# Substitutions in a minibinder against a Eubacteriales phosphoesterase

Target phosphoesterase: MRLLVLSDSHGKSERLEEIIRKETDALHIFFLGDLVRDIENLVFLFPDRTFHIVAGNCDYFAAEKSIDTVKLAGKKILFTHGHNFRVKYGSAEYLESFARQNGCDIALYGHTHIPDIDIRGGIFLVNPGSVGHSRSGPETYAVIDITGDKIIPKTIKI

Starting binder, 77 residues: MSEKERKLLEELRERIEEYEEQLEKAMRRLRRRRADADDDEEEEEEIESMANNVRLMERYLKRQRRRLAFLERKFQQ

Here is the predicted structure of the unmutated complex.
């Protein structure tokens, strides 16, 4: 099973479309906010994909939750924009604690516009970086392959 | 109404019609999955995710129909 993880598009809806079209094997698409408006029409364009969407800090009055979980391929996945977990202060400690408390195998977050992949106490912490405007080099997204017990995340440069 | 404005309205109407067709397909797909569902937690979560996508599509279409109505009134000549 392949997951596609996208965040912080900040108006670059065309880039989201191009990535989703390119990643033909990703049936589950996570969008971590900023801005939900950028992905809404793409739900229509890709009817065979399932979109898992949370609101970011710039998504005022969004109907989407700020934090959510889903179980896929036997793995519990927490996904959030991350602004409620102080991720901008260079550490995902609060996010890790919340993910552990909720029995999660994977925690997805954005907000920093900096891609990162870390493993802490058996929990994969994956930040796809920013599709719209990176703070640490090229714009990025992430893919996560789940095969049996193995979780294999990768950062992809746009 | 200018040629540019008329073309904009026609493009928006066509897009809304296409989106309505996709929503109907998504709703049929969701109904099929609910009818075939076993008492499996992971399958139930996936069905709820599909339902969330349908709800998002419904909200988006409502906004697009309101946008179309506004532009039709604005360009009414």
């Amino acid at each position: 099973m392949r997951l596609l993880v996208l965040s912080d598009s900040h108006g670059k809806s065309e880039r989201l479309e191009e990535i989703i079209r390119k990643e033909t094997d990703a049936l589950h698409i996570f969008f971590l906010g900023d801005l939900v408006r950028d992905i809404e029409n793409l739900v229509f364009l890709f009817p065979d994909r399932t979109f898992h969407i949370v609101a970011g800090n710039c998504d005022y009055f969004a109907a989407e939750k700020s934090i959510d979980t889903v179980k896929l391929a036997g793995k519990k996945i927490l996904f959030t924009h991350g602004h409620n977990f102080r991720v901008k202060y260079g550490s995902a400690e609060y996010l890790e604690s919340f993910a552990r408390q909720n029995g999660c195998d994977i925690a997805l977050y954005g907000h920093t516009h900096i891609p990162d992949i870390d493993i802490r106490g058996g929990i994969f912490l994956v930040n796809p970086g920013s599709v719209g405007h990176s703070r640490s080099g090229p714009e990025t997204y992430a893919v996560i392959d789940i095969t049996g017990d193995k979780i294999i995340p990768k950062t992809i440069k746009i | 109404m200018s040629e540019k404005e008329r073309k904009l309205l026609e493009e928006l109407r066509e897009r809304i019609e296409e989106y309505e067709e996709q929503l109907e397909k998504a709703m049929r797909r969701l109904r099929r999955r609910r009818a075939d569902a076993d008492d499996d937690e992971e399958e139930e979560e996936e069905i709820e995710s599909m339902a969330n996508n349908v709800r998002l599509m419904e909200r988006y279409l409502k906004r697009q129909r309101r946008r179309l109505a506004f532009l039709e009134r604005k360009f009414q000549q």

All structures and binding outcomes here are computed predictions, and none has been tested by experiment.

## The binder helices and the target helix around F44

The first mutant is D36A, which removes a negative charge from binder helix 1 at a position with no lasting hold on the target. Once it is made, the binder is predicted to grip about as tightly as the starting design. A36 also stays clear of the target, which probably explains the indifference, and a new hydrogen bond from binder S49 to target H52 brings no evident benefit. D36 stays.

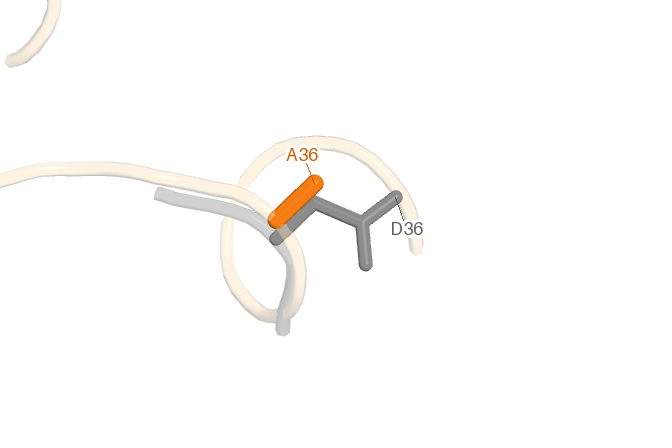
D36A, with the old side chain in gray and the new one in orange; target residues, blue in these close-ups, are too distant to be drawn here. Dashes in these pictures mark polar contacts in a single prediction; the description keeps to bonds found in a majority of the models.

E18F replaces another helix 1 acid that makes no consistent contact. On this prediction, it would make binding stronger. F18 rests against target L45, while binder K25 reaches target P47 and binder R29 adds hydrogen bonds to target D48 and T50. The ring likely helps by covering an exposed leucine that glutamate leaves unused. This mutant becomes the best design so far.

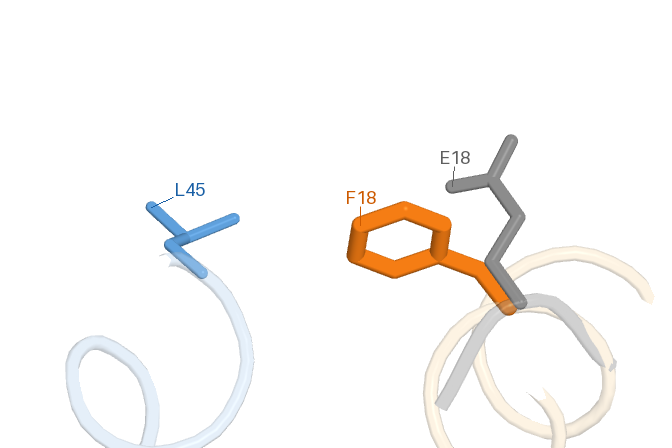
E18F beside target L45.

On helix 2, Y60M exchanges a tyrosine lying against target E40 and F44 for methionine. The predicted call is better. M60 keeps those partners and adds target V43, and binder F18 now reaches F44 too. Farther off, binder E41 pairs with target K71 as binder E42 loses contacts in that area. A flexible nonpolar chain may fit this helix surface more closely than a rigid ring. Y60M is carried forward with E18F.

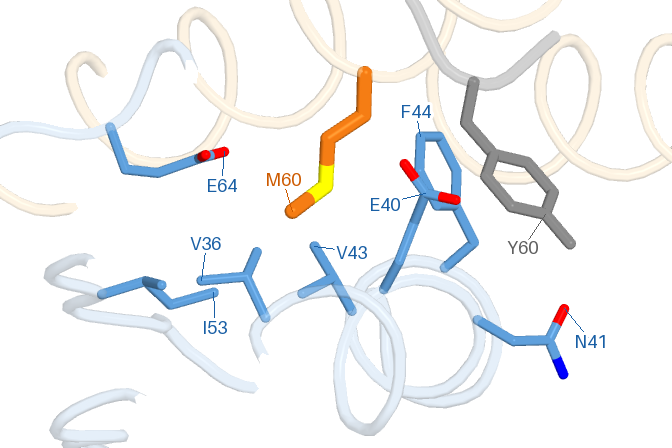
Y60M with target E40, V43 and F44 among the surrounding residues.

A26I enlarges a helix 1 alanine that only grazes target P47. Benchmarked against the best design so far, the mutant ranks far lower for predicted binding. I26 still only grazes the proline, while binder K25 loses it and binder E42 and E45 lose contacts with target A73 and G74. Isoleucine branches right beside the backbone, which may sit awkwardly here and shift the binder. A26 is kept.

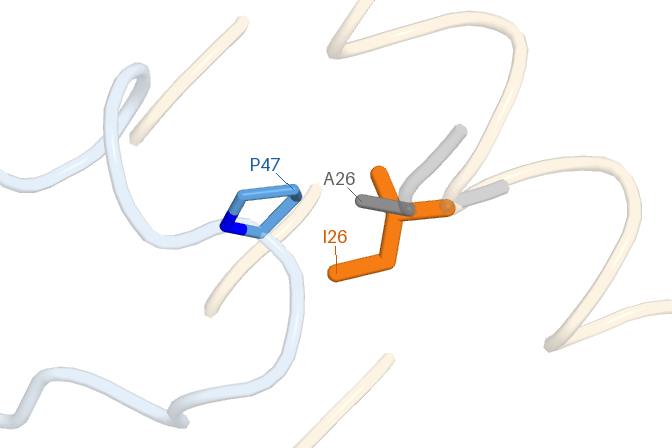
A26I next to target P47.

M57L alters a helix 2 methionine that leans on target F44. When assessed, this binder is predicted to underperform the best design so far by a wide margin. L57 touches both V43 and F44 of the target, but helix 1 suffers: F18 leaves F44, Q22 loses its hydrogen bond to that residue's backbone, and K25 leaves P47. The shorter, branched leucine seems to change how the binder seats. The substitution is dropped.

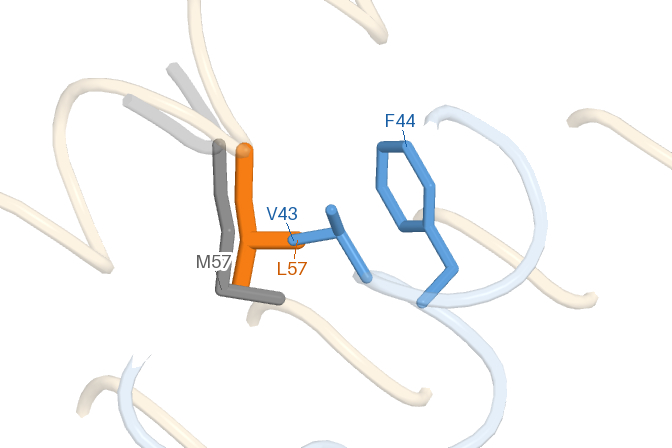
M57L with target V43 and F44.

M57F puts an aromatic ring in place of the same methionine against target F44. In this mutant, the binder's predicted hold is far weaker. The modelled complex is too uncertain for its contacts to be read. Taken with leucine, this suggests that the position needs the slender, flexible shape of methionine as well as a nonpolar surface. M57 stays.

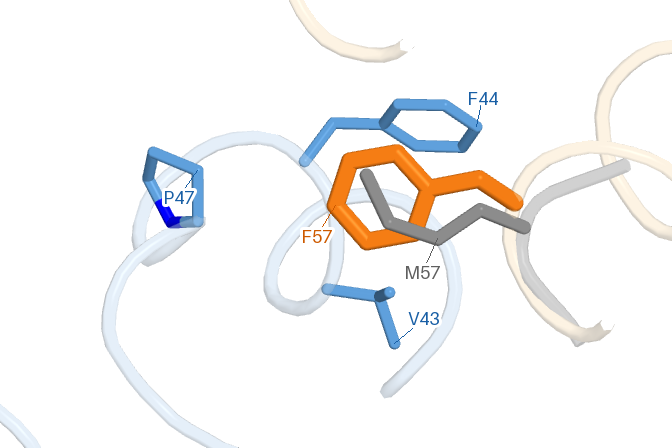
M57F near target V43, F44 and P47.

## The target's strands and adjoining loops

E41I removes the helix 2 glutamate that forms a salt bridge with target K71. Once it is made, the binder is expected to grip about as tightly as the best design so far. I41 finds no partner, and binder E45 loses its hydrogen bond to the backbone of target A73. The salt bridge is probably worth little because water solvates both charges well. The substitution is not adopted.

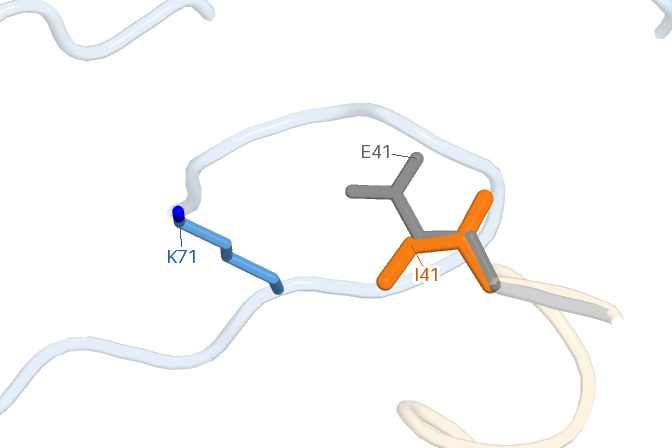
E41I and target K71.

Binder Q22, on helix 1, touches target F44 and P47 and hydrogen-bonds to the F44 backbone; Q22L makes it nonpolar. On this prediction, the substitution would make binding much weaker. L22 touches only F44, while binder F18 comes away from target F44 and L45 and binder K25 from P47. The glutamine amide likely pins helix 1 to the end of the target helix through a bond that leucine cannot form. Q22 is retained.

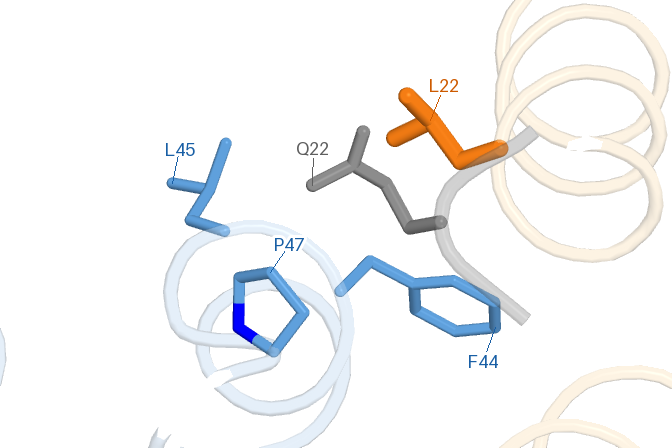
Q22L with target F44, L45 and P47.

E46A shortens a helix 2 glutamate that hydrogen-bonds to target H28. The computed call is worse. A46 no longer engages the target, and binder K25, E41 and E42 lose their contacts with target P47, K71 and A73, although binder E45 gains L72. The bond to histidine may help hold this end of helix 2 in position. E46 stays.

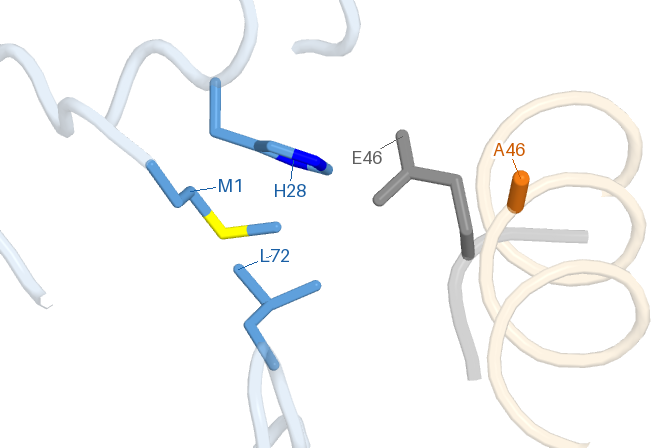
E46A near target M1, H28 and L72.

A26Y returns to the binder alanine that skims target P47. Benchmarked against the best design so far, the mutant ranks about equally for predicted binding. Y26 lies against P47 and hydrogen-bonds to target T50, but binder N53 loses its bond to the backbone of target R49, so gains and losses may cancel. Since tyrosine fits, isoleucine's penalty probably comes from shape rather than size. Alanine is kept.

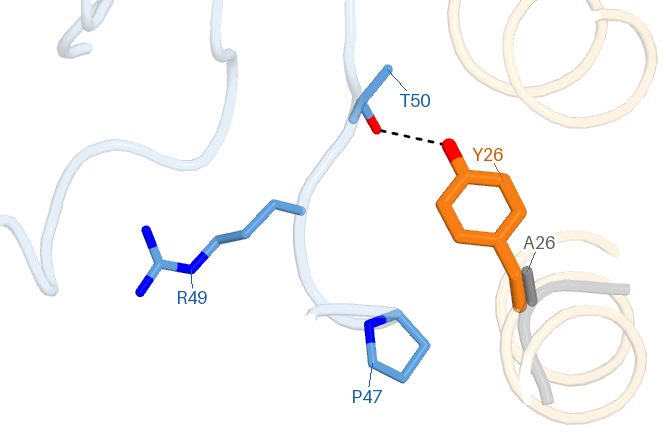
A26Y with target P47, R49 and T50.

S49G removes a helix 2 side chain that lightly brushes target H28, T50, H52, V70 and L72. When assessed, the binder is predicted to underperform the best design so far. G49 brushes only T50, and binder Q22, K25 and E42 lose contacts elsewhere. Serine may fill a shallow hollow over the target strands, and glycine also tends to destabilize a helix; either could account for the loss. S49 remains.

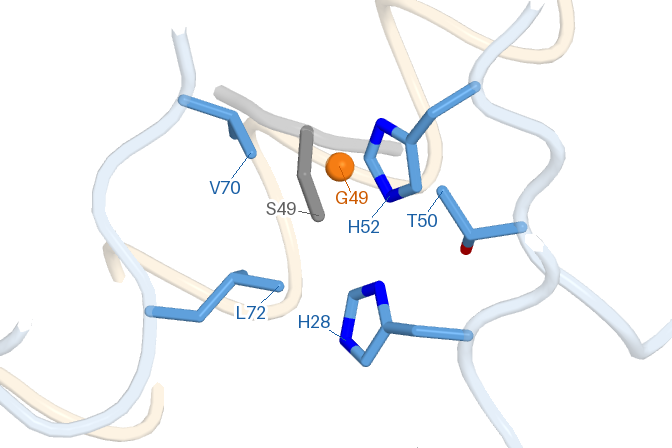
S49G facing target H28, T50, H52, V70 and L72.

## Along helix 2

R63Q neutralizes a binder arginine that forms a salt bridge with target E40. In this mutant, the predicted hold on the target is essentially unchanged. Q63 makes no lasting contact, so this charge pair, like the one with target K71, appears dispensable. The best design so far keeps R63.

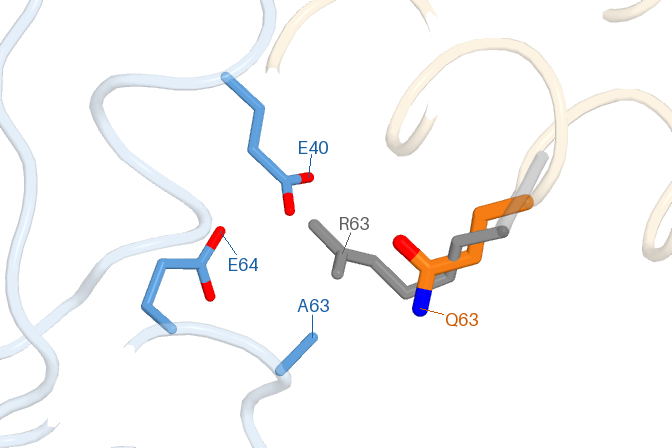
R63Q near target E40, A63 and E64.

Next door, Q64L replaces a binder glutamine that hydrogen-bonds to target E40. Once it is made, the binder is modelled to grip about as tightly as the best design so far. L64 does not engage the target, binder F18 loses F44, and binder R29 loses its bond to the P47 backbone. The bond to E40 probably gains little over bonding to water. The substitution is set aside.

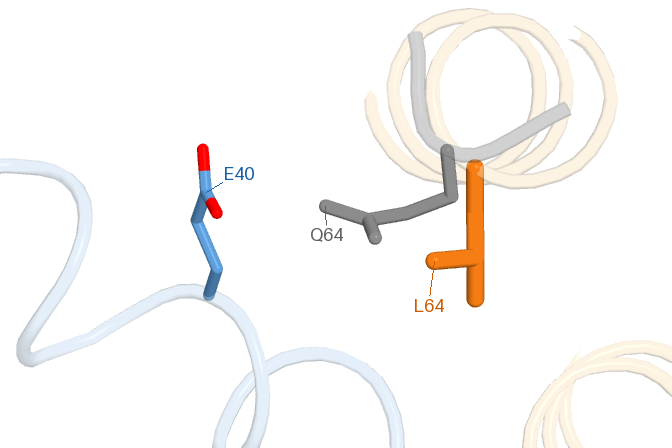
Q64L and target E40.

E42L swaps a binder glutamate resting against target A73 for leucine. On this prediction, it would make binding no different. L42 keeps the same contact, suggesting that the charge is unimportant and that this small loop residue offers little extra surface to bury. E42 is kept.

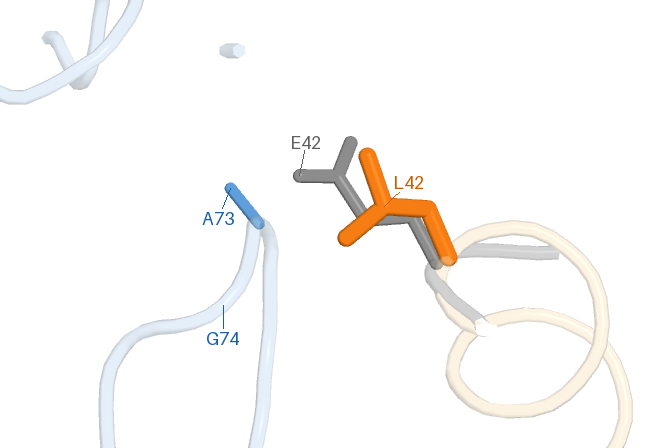
E42L beside target A73 and G74.

L56R puts a charge where binder leucine nestles against target V43 and I53. The predicted call is worse. R56 still touches I53, hydrogen-bonds to its backbone and forms a salt bridge with target E64, but it gives up V43; binder R29 and E45 also lose hydrogen bonds. The new polar contacts apparently fail to repay the loss of leucine's fit on a nonpolar patch. L56 stays.

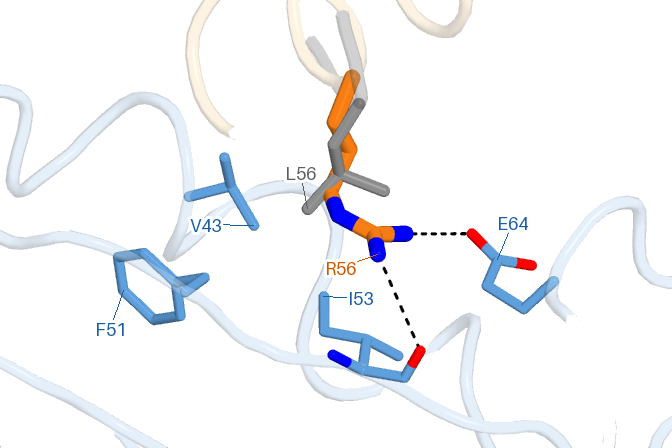
L56R with target V43, F51, I53 and E64.

## The target's P47 loop and the following strand

A26H tries a polar ring in place of the binder alanine at the fringe of target P47. Benchmarked against the best design so far, it ranks about equally for predicted binding. H26 hydrogen-bonds to the P47 backbone while binder N53 loses its bond to target R49, a trade much like the one tyrosine makes. Flat rings seem to be tolerated here without net gain, and A26 remains.

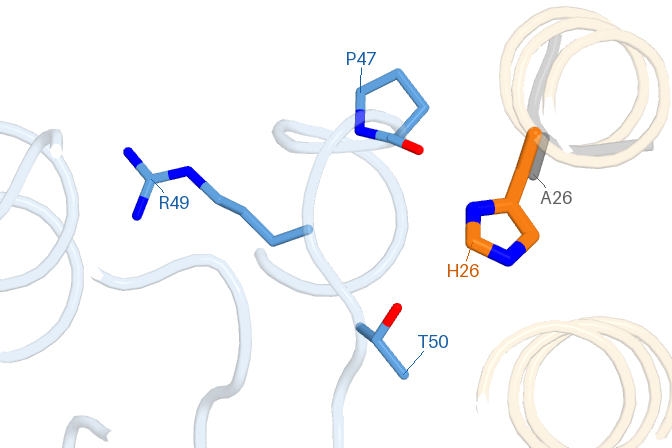
A26H with target P47, R49 and T50.

R29H shortens a helix 1 arginine that touches target D48 and hydrogen-bonds to the backbone of P47. When assessed, the binder is predicted to perform like the best design so far. H29 keeps the D48 contact without the hydrogen bond, so neither that bond nor a full positive charge seems necessary. The substitution is not carried forward.

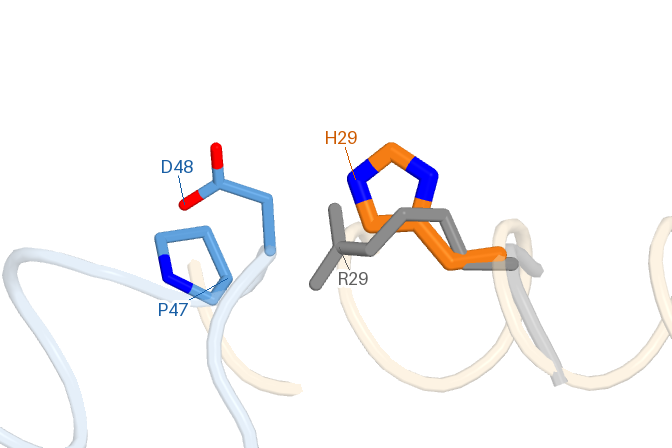
R29H beside target P47 and D48.

Binder N53, on helix 2, touches target T50 and hydrogen-bonds to the backbone of target R49 and F51; N53D turns its amide into an acid. In this mutant, the predicted hold is far weaker. D53 keeps T50 and the F51 bond but loses R49, and binder Q22, K25 and E42 also lose contacts. The R49 bond disappears without a net penalty in A26Y and A26H, so its loss is unlikely to be the whole cause. More probably, it is costly to bury a negative charge that cannot donate a hydrogen bond against the target backbone. N53 stays.

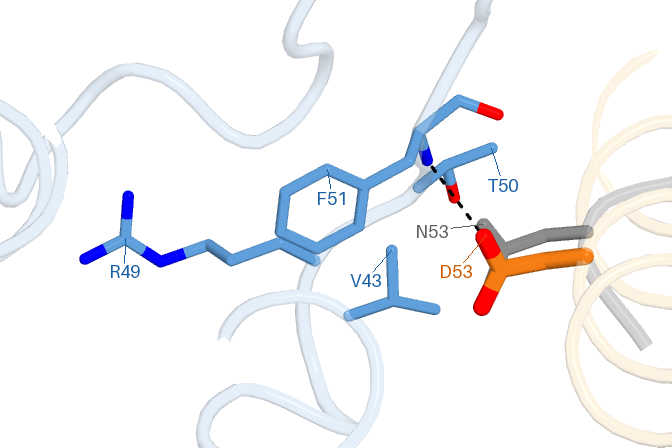
N53D with target V43, R49, T50 and F51.

## What the target wants from a binder

The best design overall carries E18F and Y60M, and it is predicted to bind far better than the starting design, with a confidently modelled interface.

Final binder: MSEKERKLLEELRERIEFYEEQLEKAMRRLRRRRADADDDEEEEEEIESMANNVRLMERMLKRQRRRLAFLERKFQQ

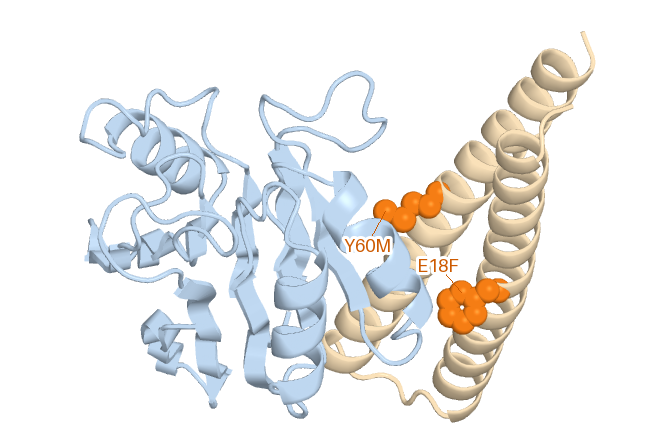
The whole final complex, with the target in pale blue, the binder in pale orange and the side chains changed from the start as orange spheres.

The predictions favor well-fitted nonpolar side chains over target V43, F44, L45 and I53. On the binder, that means phenylalanine at 18, leucine at 56, and flexible methionines at 57 and 60. They also favor polar anchors in specific places: the amides of binder Q22 and N53 against the target backbone, and binder E46 against target H28. A small serine at binder position 49 does better than glycine.

Binder positions 29, 36, 41, 42, 63 and 64 each tolerate the substitution tried, and the salt bridges to target E40 and K71 appear individually expendable. Position 26 accepts alanine, tyrosine or histidine. On these predictions, the choices to avoid in the binder are isoleucine at 26, leucine or phenylalanine at 57, arginine at 56, aspartate at 53, glycine at 49, and loss of the hydrogen-bonding side chains at 22 and 46.